Shaping a Minibinder for Repressor Protein CI

A methionine in a loop of Repressor protein CI, from Enterobacterales, lay where both helices of a 79-residue minibinder could reach it. Around it, the target offered hydrophobic side chains, open backbone and a pair of basic residues. All structures and binding outcomes described here were computed rather than measured.

The target sequence, possibly one domain of the protein: MKKLSERLNHAMIEMGVSSQSELARRSGVQQSIISKILSGKNETSKFSGKLASALGISADWLINGVGSMLGSNGKELNKIDASLQVDVWDESGKTGDVVLWMEQLPKHFRAYIMKKSSGVAEAPAGAIVVVDPTAKPGNGELIVTKIHNEISTYRFLEGGNGLGFLEVDDSRIPLSEITDPSCILGVAEQIFVRKLRK

The starting binder: SPPDLAGMTPAEKRAEIKRRYQQLAIQEMWIFKEQVEEAKRSAASGEEAQREINRLYRQMMQRYQQLKRQMEEELRAVQ

A model of the two together, with the target as the first chain:
């Protein structure tokens, strides 16, 4: 995310603050100022500290895009070998967040976190899908896509006019023909589901 | 308890141990994310929420380091 407006919008979504008026109440920043920041008409960092505090996020990340959105223990993260981290990406690109990994992965691998169930059982809500964005999908492989600015996971099926199809587990949902191959963000290499035990 | 590894090569055993410990690390990360959401809901201010999030993050990192040490010990025992 390259702009303050994009980071503020992302933070509002991720932190569950659905309205500018609610952020205004929490932050003490006038709603008209928040609106101008979100539209890109006000790029001043003057109010970003109050906004970051109200959202519970890092002011450095909001102002400058440095570090992660939650920030906080960056000094502790500096002690961890960068090769044991996988960058988290979303619909807007790198988020600045990482997933800690127990082994070294290729540097170009990306982690996507499913915000809602994808329609395939392998990638429910909260699943972490690690992809190789350079791999060509094979028949039956799982892929991460961006369609209408939404990240999801599908089964890729070869066929049709050469670009293939997207499949979900529910057979009542028709196959979706791929019309723009750029929607494919990568082939799933590993998937780890969210399990809350005990 | 680790799964029954009978019939696996040493390389396959190491891969399974790594997958198990990666899953455990992911569980700790999701526990942390839930605790962060609760801290945001219960805090009187963003500053209070941030202090609690920092504490939770340190705890999660401590558990991650413990898991990594345990994984390394199991990997050394593979024959």

That methionine was the target's Met102. The binder's first helix also lay along the target's Trp101, Phe192, Arg194 and Lys195, while its second reached Leu70, Leu77 and Ile80. Each variant was made from the running best, initially the starting binder, and compared with it.

The first variant, Arg19→Trp with Glu47→Gln and Ile53→Leu, was predicted to perform worse than the running best. Binder Trp19 rested on the target's Phe192 as arginine had, Gln47 stayed peripheral, and Leu53 picked up the target's Leu70. Elsewhere, packing against the target's Lys195, Ile113 and Met102 was reduced, which may have outweighed that gain.

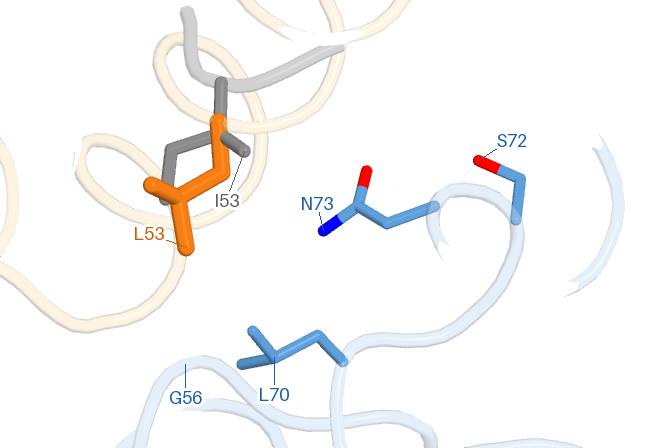
Binder Ile53→Leu near the target's Leu70, Ser72 and Asn73, with the old side chain gray, the new one orange and target residues blue. Dashes in these pictures mark polar contacts in a single prediction; the discussion ignores those that don't recur across predictions.

Gln23→Glu, Gln27→Arg and Arg58→Met on the binder sent predicted binding down. In the first helix, Gln23 and Gln27 had hydrogen bonded to the target's backbone at Val193 and Lys195. Both bonds disappeared, and Arg27 put a positive charge near the target's Arg194. The pose shifted, breaking binder Glu34's salt bridge to that arginine, while position 58 stayed clear of the target. Lost bonds and charge repulsion were plausible causes.

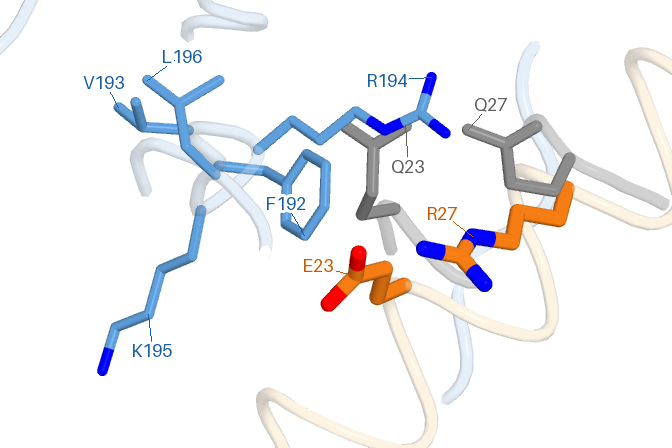
Binder Gln23→Glu and Gln27→Arg beside the target's Val193, Arg194 and Lys195.

It seemed from the modelling that Gln23→Trp, Glu37→Trp and Lys40→Met left affinity lower. Binder Trp23 preserved the glutamine's contacts, and Trp37 and Met40 found hydrophobic partners in the target's Met15 and Leu70. However, the binder moved, pulling Arg19 off the target's Phe192 and Ile26 off its Ile128. The new packing apparently came at the expense of the established fit.

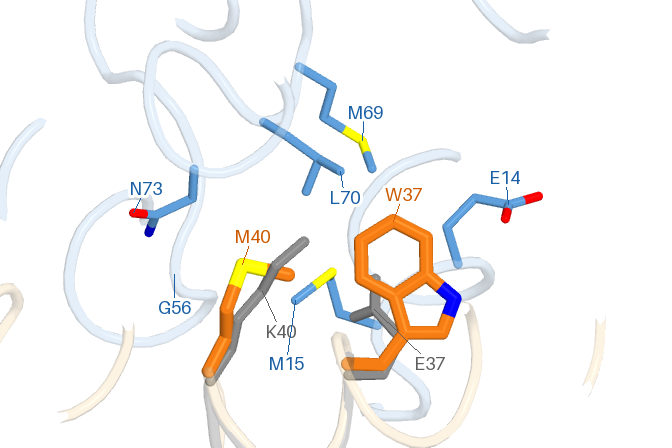
Binder Lys40→Met and Glu37→Trp near the target's Met15, Met69 and Leu70.

With Lys33→Leu, Tyr64→Met and Met71→Tyr, the binder was expected to bind far less avidly. Binder Tyr64 had lain against the target's Leu100 and Met102 and bonded to its Trp101 backbone. Met71 had also touched that methionine, whereas Lys33 had no steady partner. Changing two neighbors of Met102 may have been disruptive, but no reliable complex emerged to show it.

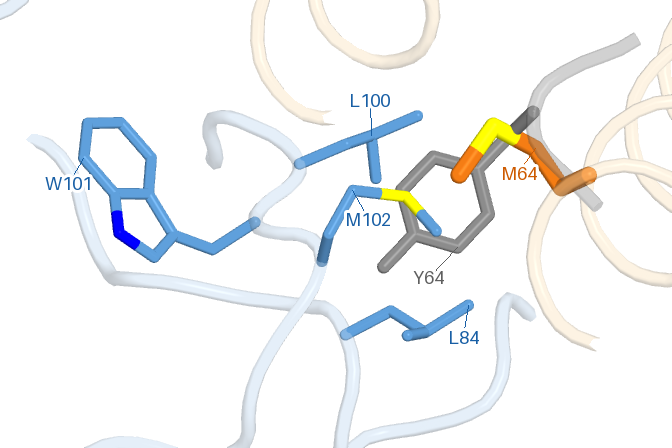
Binder Tyr64→Met by the target's Leu100, Trp101 and Met102.

The Glu47→Asp and Leu67→Ala variant performed on par with the running best in the predictions and was not kept. Either acid at binder position 47 only brushed the target. Ala67 gave up most of the leucine's contact with the target's Met102, and binder Gln50 lost its bond to the target's Leu70 backbone. Neither interaction looked essential.

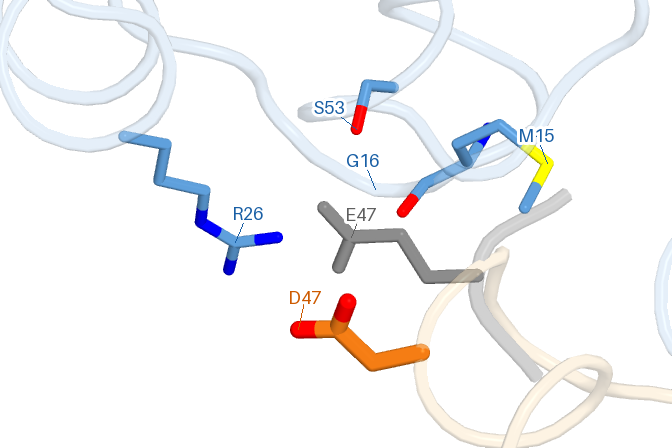
Binder Glu47→Asp near the target's Met15 and Ser53.

Met29→Gln and Gln65→Leu sent predicted binding sharply up, and this variant became the running best. Binder Met29 had simply leaned on the target's Val99. Glutamine, similar in length but tipped with an amide, kept that contact and added packing and a backbone hydrogen bond at the target's Leu100. On the second helix, Leu65 met the target's Ile80, where glutamine had found no lasting partner. The pose shifted, bringing binder Lys68 against the target's Leu84 and shedding backbone bonds made by binder Gln22, Gln27 and Gln50. Both mutations suited their surroundings, so their shares of the gain could not be separated.

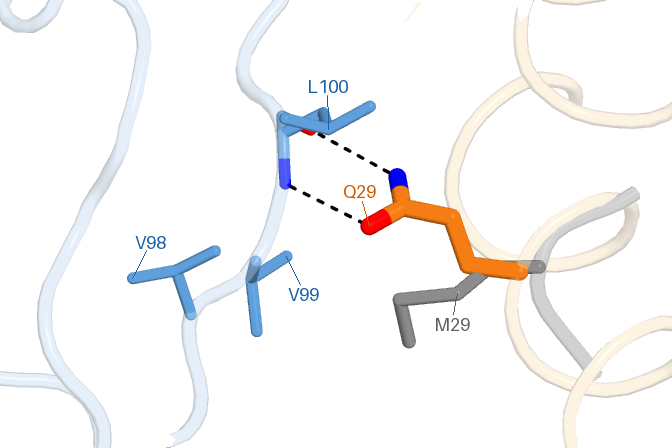
Binder Met29→Gln alongside the target's Val98, Val99 and Leu100.

Gln29→Ala with Arg55→Gln appeared to leave computed affinity much lower, with no dependable pose. An alanine at binder position 29 could not supply the amide that had bonded to the target's Leu100 backbone. Since binder Arg55 had only grazed the target's Glu14, the lost glutamine was the likelier cause.

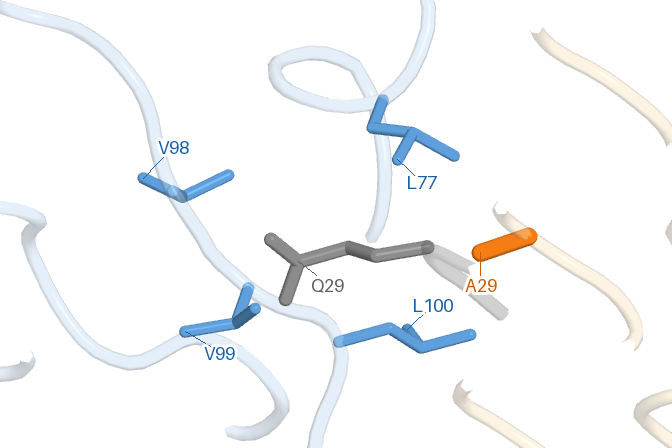
Binder Gln29→Ala near the target's Val99 and Leu100.

With Tyr64→Thr and Leu65→Met, the binder was predicted to hold the target less avidly. Binder Met65 still reached the target's Ile80, but Thr64 retained only a glancing contact with its Met102. The tyrosine's packing against the target's Leu100 and Trp101 was gone, as was its backbone bond. A small polar residue probably left this hydrophobic patch underfilled.

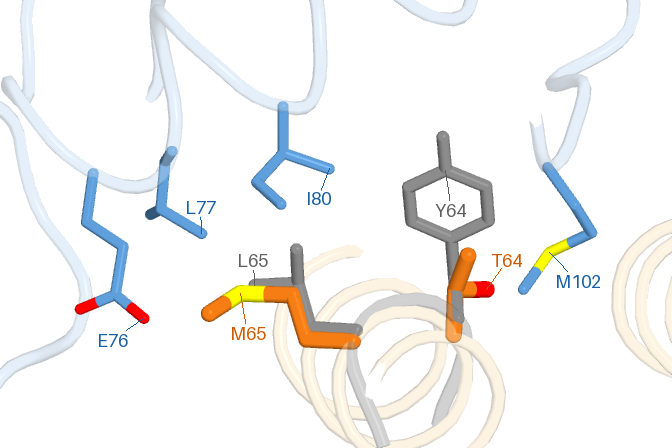
Binder Tyr64→Thr and Leu65→Met near the target's Leu77, Ile80 and Met102.

Against the target, the Leu65→Gln, Lys68→Trp and Arg69→His variant was modelled to perform worse than the running best. Restoring glutamine at binder position 65 removed its contact with the target's Ile80. Trp68 reached the same target residues as lysine, Leu84 and Met102, and position 69 stayed out of contact. This was consistent with a hydrophobic residue helping at 65, although the other mutations and a shifted pose clouded the comparison.

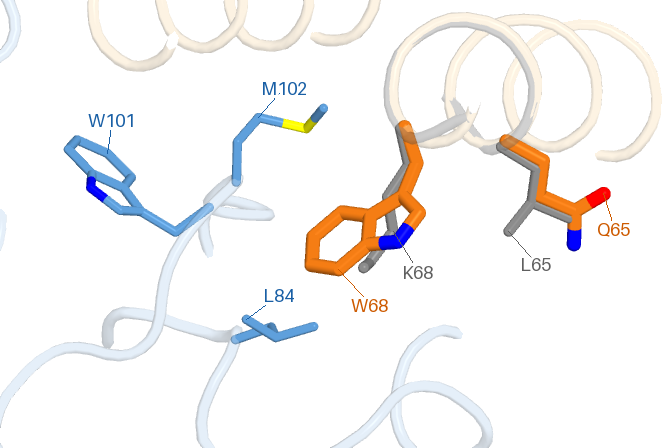
Binder Lys68→Trp and Leu65→Gln, shown with the target's Leu84, Trp101 and Met102.

Lys18→Leu and Arg55→Lys left predicted binding flat, and the running best stood. Binder Leu18 forfeited a salt bridge to the target's Glu103, while Lys55 lost the arginine's faint contact with its Glu14. The pose adjusted, adding packing at the target's Gly56 and Asn73. Either this compensated or the salt bridge contributed little, as is common for pairs exposed to water.

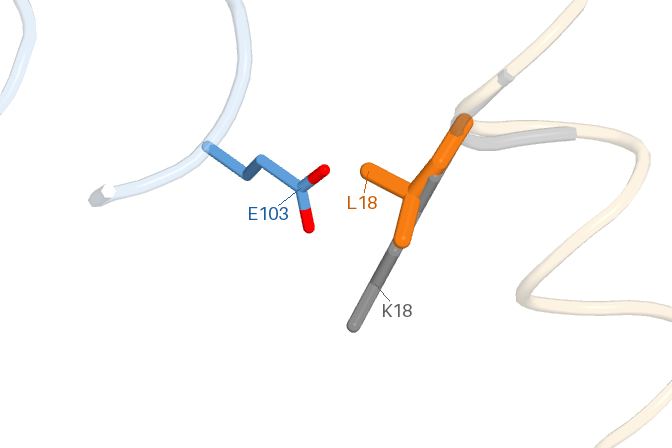
Binder Lys18→Leu opposite the target's Glu103.

The calculations suggested that Gln22→Glu, Lys33→Arg and Gln62→Asp left affinity far lower. Binder Glu22 remained among the target's Trp101, Met102 and Phe192 but lost the glutamine's hydrogen bond to the tryptophan. Arg33 gained a salt bridge to the target's Asp97 and a bond to its Val98 backbone, while Asp62 found no partner. As the pose moved, packing at the target's Val99, Leu100 and Leu84 thinned. Placing a charge among hydrophobic side chains may have been especially costly.

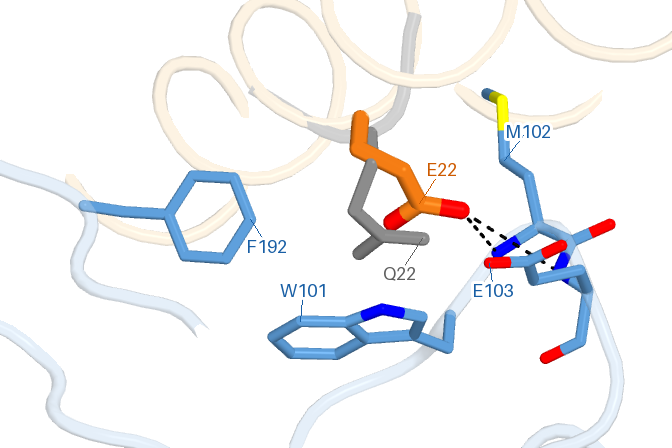
Binder Gln22→Glu among the target's Trp101, Met102, Glu103 and Phe192.

With Thr9→Ser, Ile26→Val and Gln27→Asp, less avid binding was expected. Binder position 9 lay in a loop away from the interface, and Asp27 only skimmed the target's Lys195, as glutamine had in the running best. Val26, one carbon smaller than isoleucine, kept the target's Ile128 and Phe192 but fell short of its Trp101. That gap offered the simplest explanation.

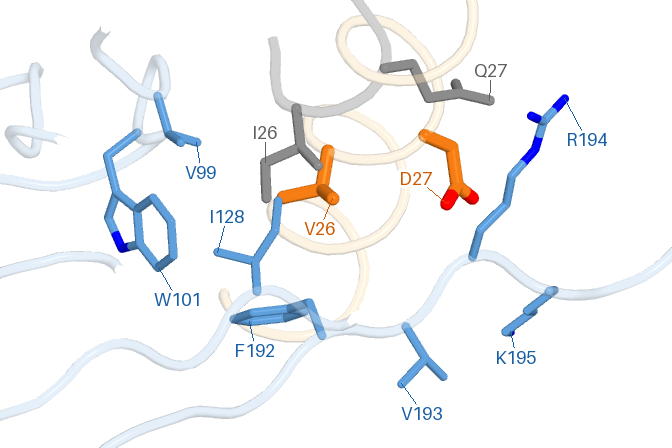
Binder Ile26→Val and Gln27→Asp near the target's Trp101, Ile128, Phe192 and Lys195.

The Arg19→Tyr, Gln22→Arg and Arg69→Leu variant was predicted to perform much worse, and it could not be placed on the target with confidence. Binder Arg19 had bonded to the target's Ile191 backbone and rested on its Phe192, while Arg69 had been free. A long, charged arginine may have fitted poorly in Gln22's niche, though the change at 19 could also have mattered.

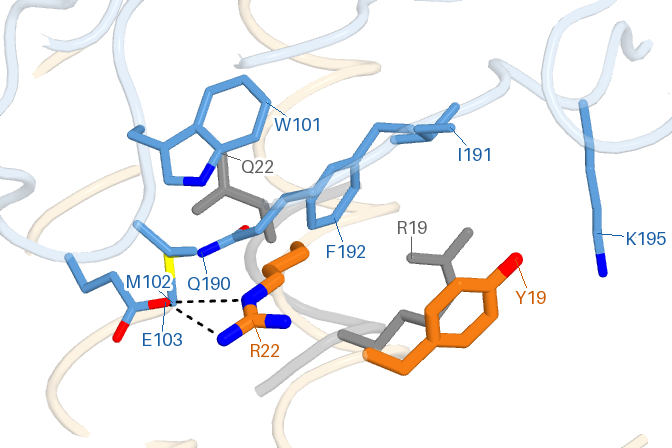
Binder Gln22→Arg and Arg19→Tyr near the target's Trp101, Met102, Ile191 and Phe192.

Gln22→His and Gln29→Leu took computed binding steeply down, again without a trustworthy structure. These binder glutamines had bonded to the target's backbone at Met102 and Leu100, respectively. Histidine has a different reach and geometry, and leucine's side chain cannot hydrogen bond. Both anchors may therefore have been compromised together.

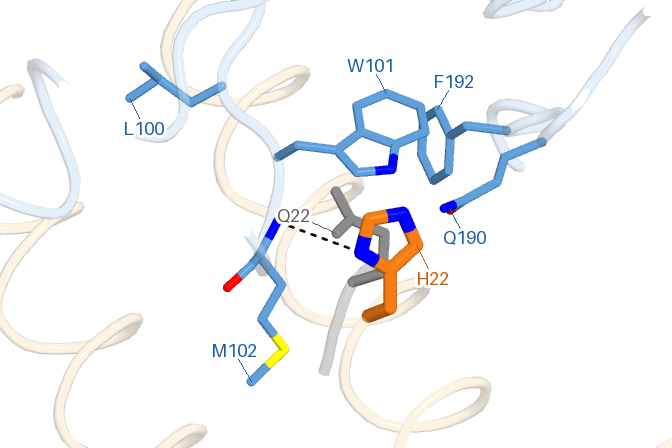
Binder Gln22→His beside the target's Trp101, Met102 and Phe192.

Met61→Ile with Gln62→Glu seemed to leave predicted affinity higher, giving a new running best. Binder Met61 had touched the target's Leu77 and Leu100, whereas the shorter, branched isoleucine settled against its Ile80. Glu62 made no steady contact. The pose shifted so that binder Gln50 and Ile53 engaged the target's Leu70, with Gln50 also meeting its Gly56. Better seating of the second helix was a reasonable interpretation.

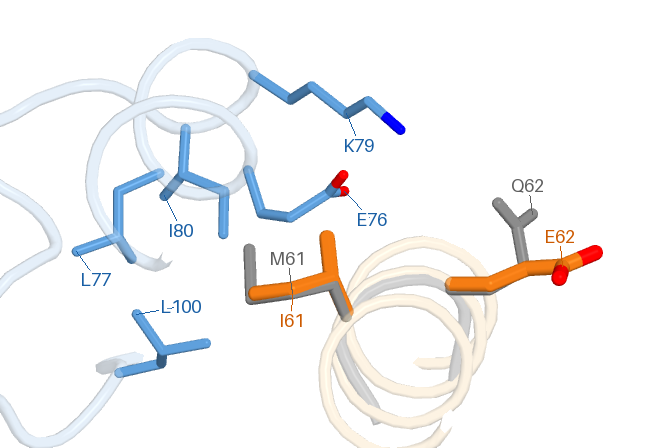
Binder Met61→Ile and Gln62→Glu near the target's Leu77, Ile80 and Leu100.

With Ile26→Leu, Glu34→Asp and Gln59→Glu, the binder was expected to bind more avidly, and all three were carried forward. Binder Leu26 kept the target's Trp101, Ile128 and Phe192 as partners, Asp34 preserved the salt bridge to its Arg194, and Glu59 remained unengaged. The gains appeared nearby: binder Gln27 lay against the target's Arg194 and recovered its bond to the Lys195 backbone, and binder Trp30 reached the target's Phe192. Small changes in shape may have let the first helix sit more snugly.

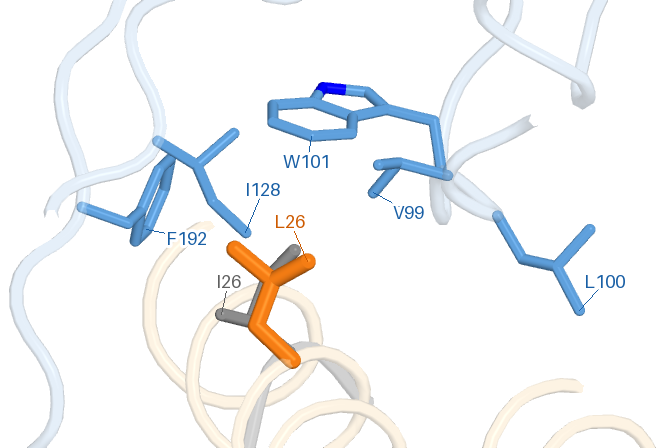
Binder Ile26→Leu against the target's Trp101, Ile128 and Phe192.

The Lys18→Leu and Tyr64→Ile variant was computed to perform on par with the running best and was set aside. Binder position 18 hardly touched the target's Glu103 either way. Ile64 kept only the target's Leu100, giving up the tyrosine's wider packing and backbone bond, but binder Asn54, Ile61 and Leu65 gained contacts with the target's Ser72, Lys79 and Ile80, respectively. Tyrosine thus looked replaceable here, perhaps because other residues compensated.

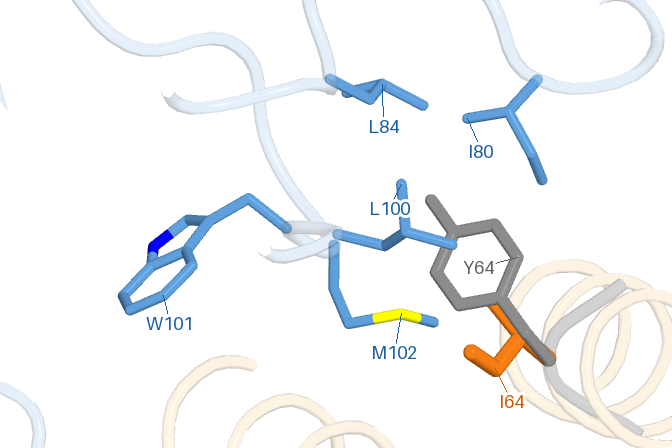
Binder Tyr64→Ile near the target's Ile80, Leu100, Trp101 and Met102.

Leu26→Ile and Ile31→Tyr moved predicted binding down. Binder Ile26 had the same partners as leucine, and Tyr31 lost a marginal contact with the target's Arg194. Despite gains at the target's Met102 and Ser72, binder Gln23 lost its hold on the target's Val193 backbone and Lys195, and Gln27 slipped off its Arg194. This hinted again that leucine seated the helix better, although neither comparison isolated it.

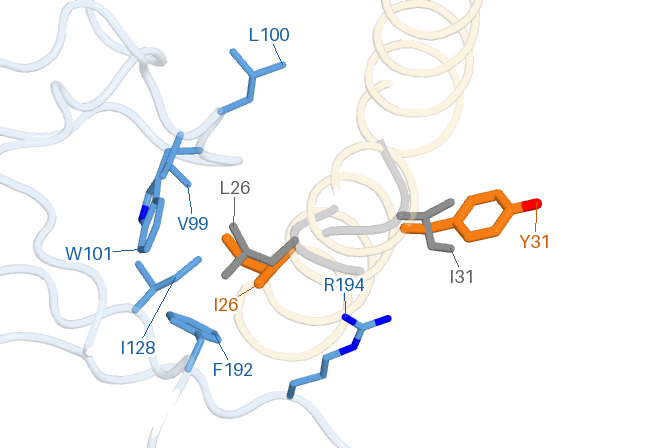
Binder Leu26→Ile and Ile31→Tyr near the target's Trp101, Ile128, Phe192 and Arg194.

The overall best design carried Ile26→Leu, Met29→Gln, Glu34→Asp, Gln59→Glu, Met61→Ile, Gln62→Glu and Gln65→Leu. It was predicted to bind far better than the starting binder, with a confidently modelled interface.

Its sequence: SPPDLAGMTPAEKRAEIKRRYQQLALQEQWIFKDQVEEAKRSAASGEEAQREINRLYREMIERYLQLKRQMEEELRAVQ

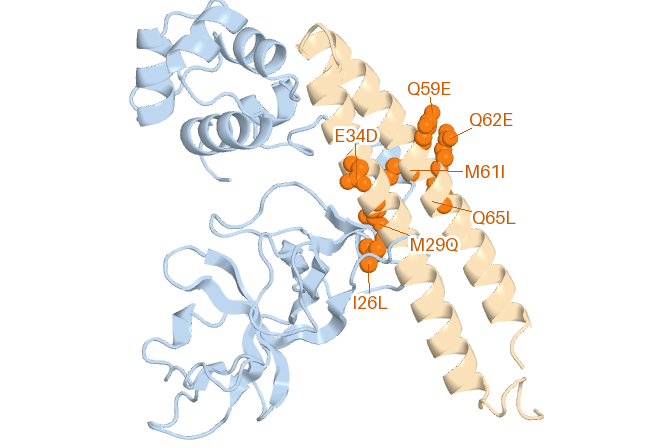
The whole final complex, with the target pale blue, the binder pale orange and side chains that differ from the start as orange spheres.

For this target, the predictions favored a first helix that combined backbone hydrogen bonds with close hydrophobic packing. Glutamines at binder positions 22 and 29 bonded to the target's backbone at Met102 and Leu100, and those at 23 and 27 did so at Val193 and Lys195. Leucine at 26 and tryptophan at 30 covered the target's Ile128 and Phe192, and an acid at 34 paired with its Arg194. On the second helix, the predictions favored isoleucine at 61 and leucine at 65 along the target's Glu76 to Ile80 stretch, with tyrosine at 64 spanning its Leu100 to Met102, although isoleucine was tolerated there.

Since mutations always came in groups, the cautions remained inferences. The predictions disfavored replacing the glutamines at binder positions 22 and 29, shrinking 26 to valine or 64 to threonine, bringing positive charge close to the target's Arg194, and adding bulk that displaced existing contacts.